The target is a phage tail protein from Nostocales.

Target sequence: MKPIRQGDVILLPVQQVEGQKIPHLTLAEGEVTGHKHRITEGNAELYEKDSTLYLRVFSESALLAHEEHKAISIPQGDWMVKIQREYEPEGWRYVAD

Starting antibody Fv, with VH and VL each numbered sequentially: VH: EVQLVESGGGLVQPGGSLRLSCAASGFSVSDYGIHWVRQAPGKGLEWVAKIWLGDDEKYYADSVKGRFTISADTSKNTAYLQMNSLRAEDTAVYYCSRYDPSLGAFAFAYWGQGTLVTVSS VL: DIQMTQSPSSLSASVGDRVTITCRASQDIDDELAWYQQKPGKAPKLLIYSADTLQSGVPSRFSGSRSGTDFTLTISSLQPEDFATYYCQQLYADPPTTFGQGTKVEIK

All structures and verdicts on binding here were computed, and none was measured.

In round 1, VH P101L made predicted affinity fall steeply. The proline had rested against target E41, S61 and A62, with its backbone hydrogen-bonded to S73. The leucine variant could not be placed reliably on the target. A compact, rigid ring probably suited this spot and held CDR-H3 in shape, which a longer, flexible side chain would not do.

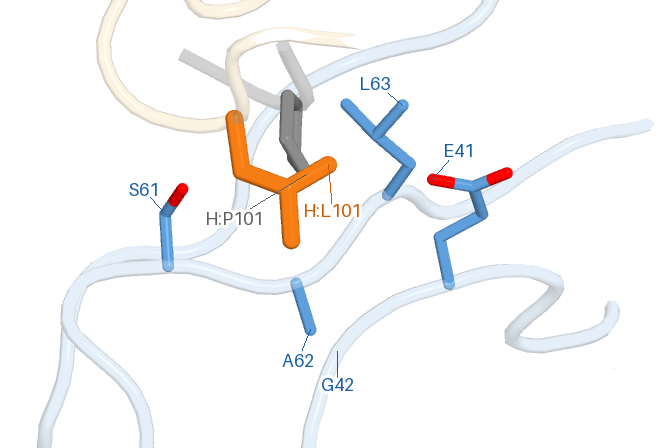
VH P101L is shown with target E41, G42, S61, A62 and L63, the old side chain in gray, the new in orange and the target's residues in blue. Dashes in these pictures mark polar contacts in a single prediction; the text counts only contacts that most of the models share.

Round 2 combined VH Y99K/S102A and ranked far lower. The tyrosine had lain against target E41, and the serine's backbone had hydrogen-bonded to S61. Although lysine might seem a natural partner for a glutamate, no trustworthy binding mode emerged, and the loss could not be assigned to either mutation alone.

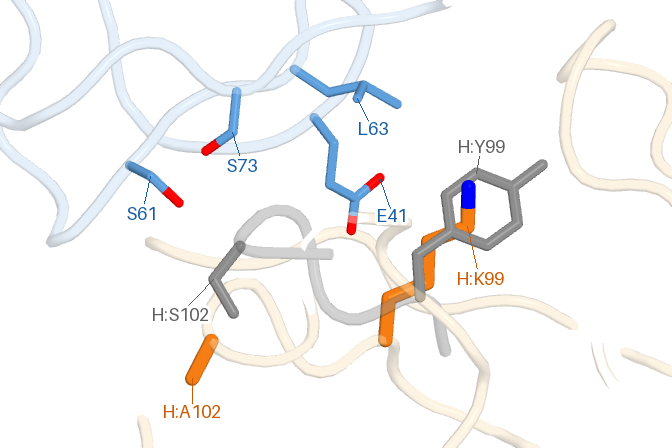
VH Y99K/S102A is shown with target E41, S61, L63 and S73.

VH G33Y, in round 3, was predicted to impair binding severely. This CDR-H1 glycine had made a backbone hydrogen bond to target E41, and with tyrosine the arrangement of the complex became uncertain. So close an approach may have left no room for a ring.

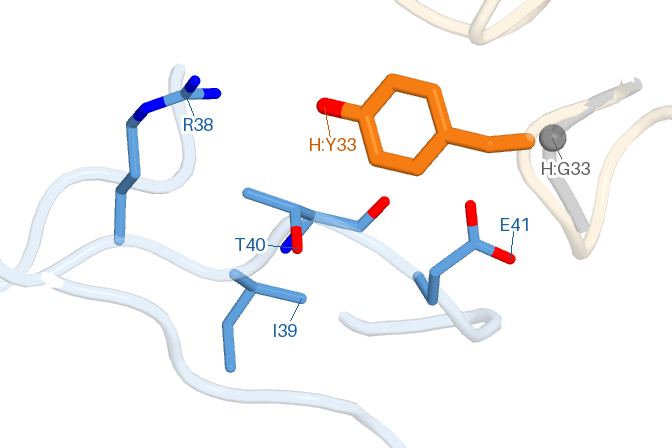
VH G33Y, laid onto the earlier design's pose, is shown with target R38, I39, T40 and E41.

Round 4 tried VH G33L, and predicted affinity again fell sharply. Leucine also left the complex without a dependable model. Aromatic and aliphatic replacements faring alike suggested that bulk was the problem where the backbone met target E41.

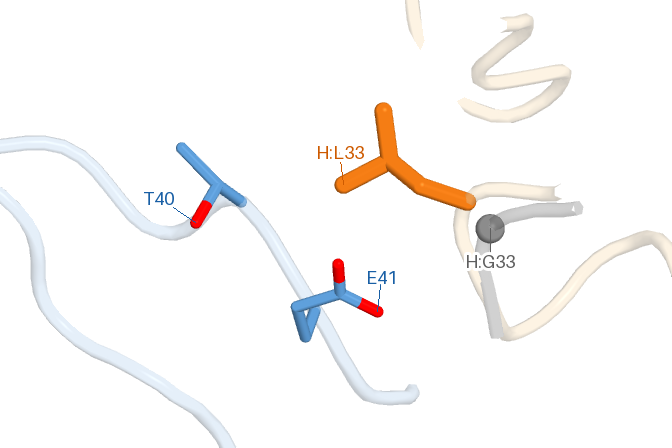
VH G33L is shown with target T40 and E41.

Round 5 paired VH A105S with VL Y92N, ranked higher and became the incumbent. Both alanine and serine only grazed target L63. In CDR-L3, the tyrosine had brushed target E67, while the asparagine found no lasting partner. VH Y99 gained packing against target L63, so the benefit may have been indirect, but these marginal contacts did not show which mutation mattered.

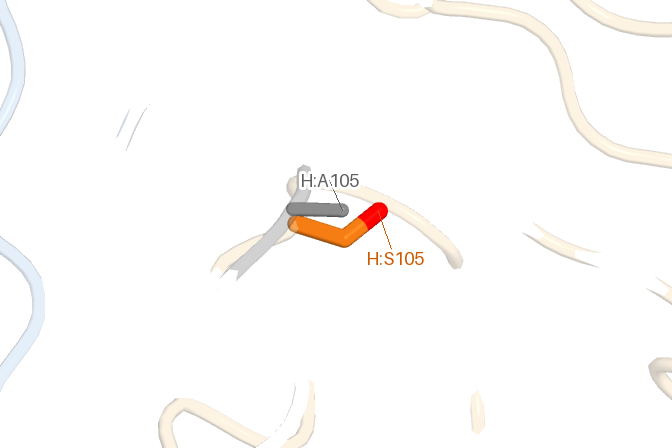
VH A105S is shown with no target residue near enough to be drawn.

In round 6, VH F106H was predicted to improve binding and was carried forward. The phenylalanine had covered target L63, A65 and A71. Histidine kept L63 and added a hydrogen bond to T40, plausibly because a polar ring suited the border between a hydroxyl and a hydrophobic patch. In CDR-H1, VH D31 and Y32 settled against target S59, and VH Y32 also reached E41. The gain came despite the loss of VH D55's salt bridge to target R38 and VH Y99's contact with target L63.

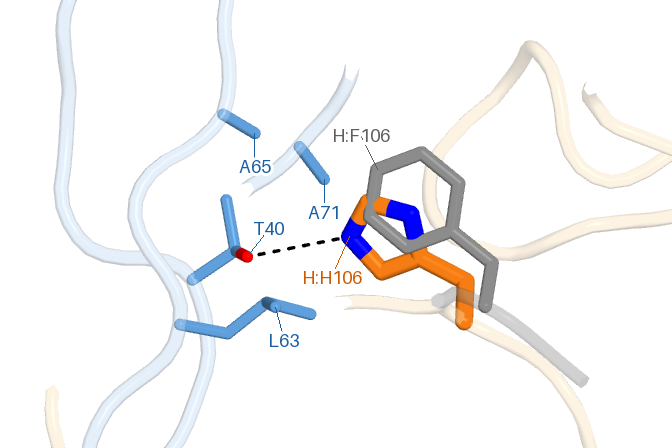
VH F106H is shown with target T40, L63, A65 and A71.

VH S102R left predicted affinity essentially unchanged in round 7, so the incumbent stayed. Arginine preserved the backbone hydrogen bond to target S61 and lay along E60, forming a salt bridge, while VH W52 lost a hydrogen bond to target E41. The changes may have cancelled, or the new charge pair may have been worth little.

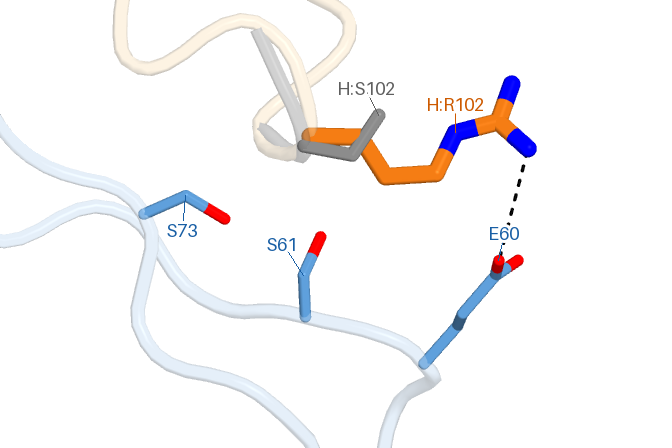
VH S102R is shown with target E60, S61 and S73.

Round 8 introduced VH D31G/Y99F, which was predicted to be very harmful. Glycine retained backbone bonds to target G42 and N43 but gave up the aspartate's side-chain hydrogen bond to N43 and its packing on N43 and S59. Phenylalanine sat against target E41 as tyrosine had. VH Y32 came away from target E41 and S59, and VH W52 lost its bond to E41, although VH D55 regained target R38. The contacts pointed toward a loosened CDR-H1, without separating the two mutations.

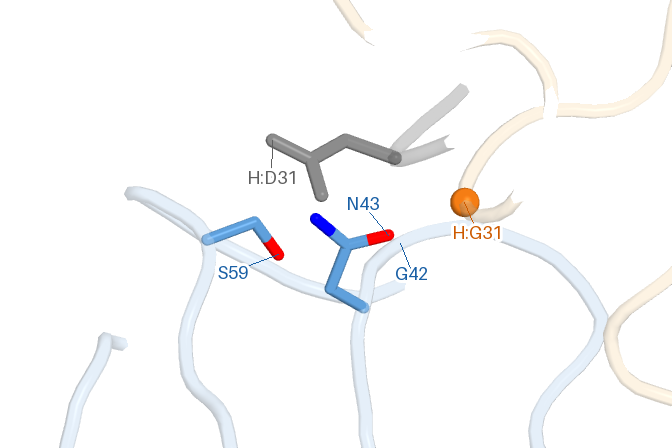
VH D31G is shown with target G42, N43 and S59.

In round 9, VH S102D with VL D31T ranked level with the incumbent and was not kept. The new aspartate held the backbone bond to target S61 and added another hydrogen bond there, but brought a like charge near E60. Threonine gave up the salt bridge to target K70. VL S50's hydrogen bond to that lysine also went, as did VH P101's contact with target L63. Unless the mutations offset each other, neither the charge at VH 102 nor the pairing with K70 counted for much.

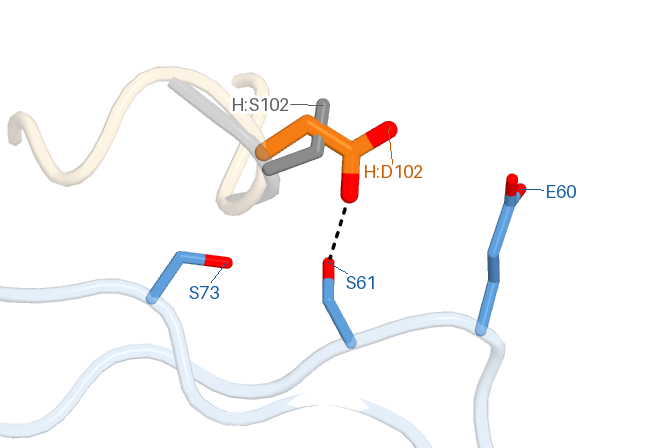
VH S102D is shown with target E60, S61 and S73.

Predicted affinity fell heavily with VH W52N in round 10. The CDR-H2 tryptophan had spread over target L25, I39, T40 and E41, hydrogen-bonding to E41 and the backbone of G42. Asparagine offered only a bond to the T40 backbone. VH K50 also bonded there, while VH Y32 lost target G42. Small polar contacts apparently could not replace the broad indole surface.

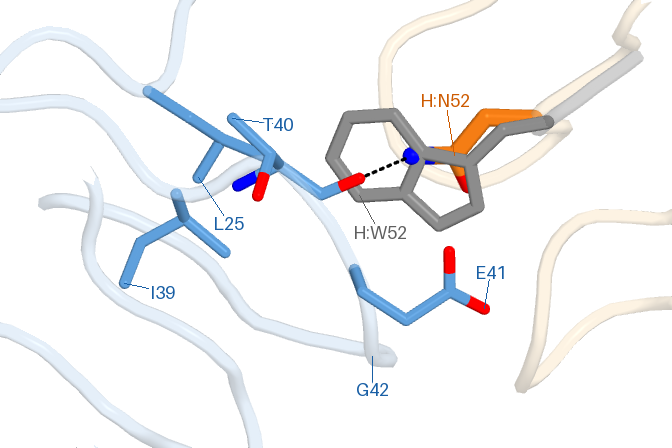
VH W52N is shown with target L25, I39, T40, E41 and G42.

Round 11 made VH Y99L, which was predicted to be helpful and gave the new incumbent. Leucine packed against target E41 just as tyrosine had, so the aromatic ring was evidently dispensable. VL D94 exchanged its packing on target T40 for a salt bridge to R38, while hydrogen bonds from VH D31 to target G42 and from VL S50 to target K70 disappeared. A smaller nonpolar side chain may have let the Fv seat better, though the local contacts did not explain the gain.

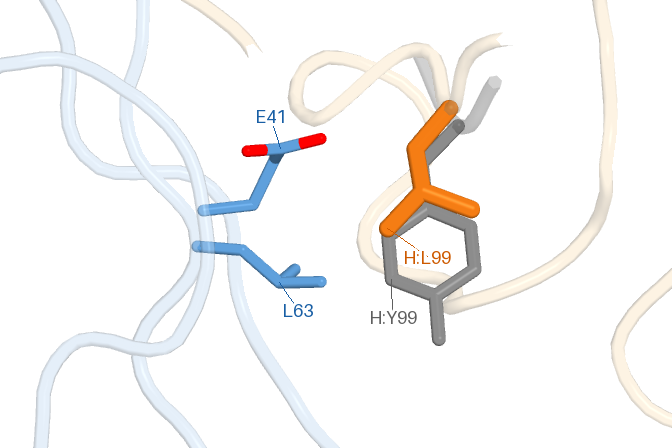
VH Y99L is shown with target E41 and L63.

With VH W52S, round 12 ranked far below the incumbent. Serine made no persistent contact, abandoning the tryptophan's hydrogen bonds and its cover of target L25 and I39 through G42. VH Y32 also lost target E41. VH K50 gained a salt bridge to target E41 and a bond to the T40 backbone, and VL S50 recovered target K70, yet these polar additions did not compensate. As with asparagine, the missing ring seemed decisive.

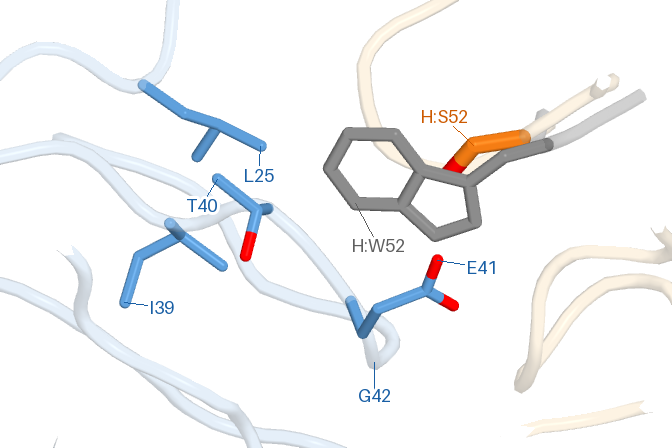
VH W52S is shown with target L25, I39, T40, E41 and G42.

Round 13 tested VH D31P, and predicted binding was greatly impaired. The aspartate had hydrogen-bonded to target N43 through both backbone and side chain, and had touched S59. Proline packed on G42 and N43 and made a backbone bond to G42, but lost the bonds to N43. Its neighbor VH Y32 lifted off target E41, G42 and S59. Together with round 8, this suggested that the aspartate helped position CDR-H1.

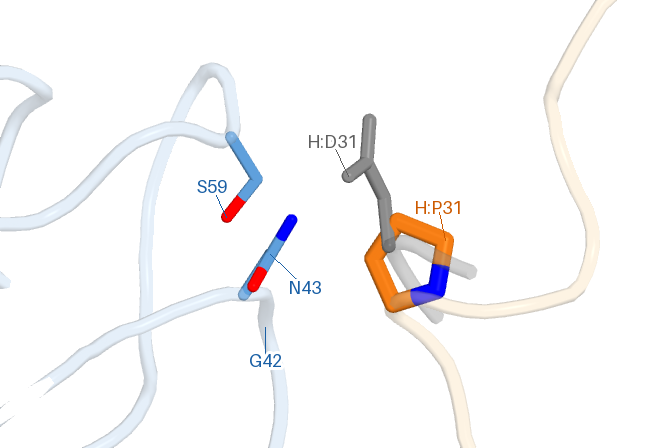
VH D31P is shown with target G42, N43 and S59.

VH S30R was predicted to be harmless in round 14, but did not displace the incumbent. Serine and arginine alike only skimmed target N43, and VL S50 regained its bond to target K70. The position probably lay too near the rim for size or charge to matter.

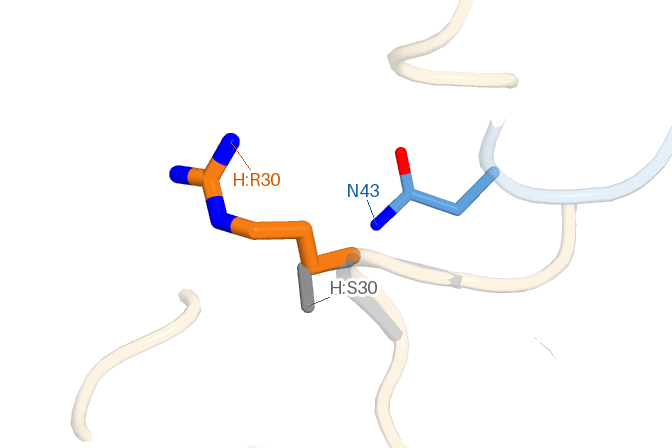
VH S30R is shown with target N43.

Round 15 brought VH W52F/H106L and a large fall in predicted affinity. Phenylalanine still covered target L25, T40 and E41, but lost I39, G42 and the tryptophan's hydrogen bonds. Leucine kept target L63 but could not bond to T40. VH D31 and Y32 left target S59, and VH Y32 also left E41. Restored links from VH D31, VH D55 and VL S50 to target G42, R38 and K70, respectively, did not make up for this. Both mutations removed a hydrogen-bonding ring nitrogen, and either could have caused the fall.

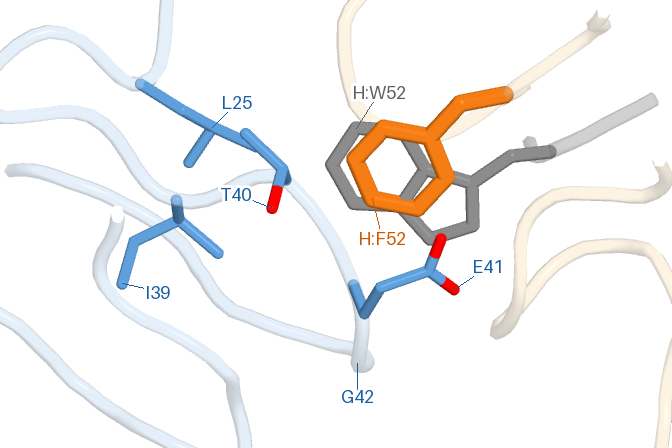
VH W52F is shown with target L25, I39, T40, E41 and G42.

The best design was the incumbent from round 11, carrying VH Y99L/A105S/F106H and VL Y92N. It ranked far above the start, with a confidently modelled interface.

Final sequence: VH: EVQLVESGGGLVQPGGSLRLSCAASGFSVSDYGIHWVRQAPGKGLEWVAKIWLGDDEKYYADSVKGRFTISADTSKNTAYLQMNSLRAEDTAVYYCSRLDPSLGSHAFAYWGQGTLVTVSS VL: DIQMTQSPSSLSASVGDRVTITCRASQDIDDELAWYQQKPGKAPKLLIYSADTLQSGVPSRFSGSRSGTDFTLTISSLQPEDFATYYCQQLNADPPTTFGQGTKVEIK

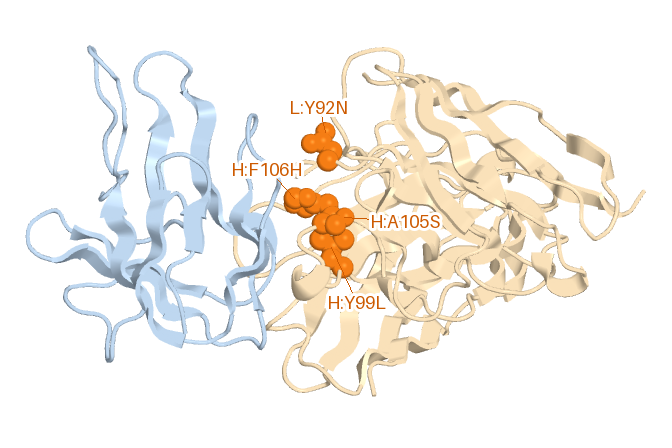
The final complex is shown with the target in pale blue, the binder in pale orange and the side chains that differ from the start as orange spheres.

Overall, the predictions favored a close fit around target T40 through N43, centered on E41. That meant tryptophan at VH 52 for broad packing and hydrogen bonds, glycine at VH 33 for a close backbone approach, and aspartate at VH 31 to engage target N43, with VH Y32 beside it. In CDR-H3, they favored leucine over tyrosine at VH 99, proline at VH 101 against target S61 through L63, and a polar histidine ring at VH 106 between target T40 and L63.

VH 30 tolerated arginine, and VH 102 appeared to accept either charge while its backbone held target S61. Salt bridges were poor guides to the ranking, although the final model paired VL D31 with target K70 and VL D94 with target R38. The changes to avoid, by these predictions, were bulk at VH 33, small residues at VH 52, proline at VH 31 and leucine at VH 101.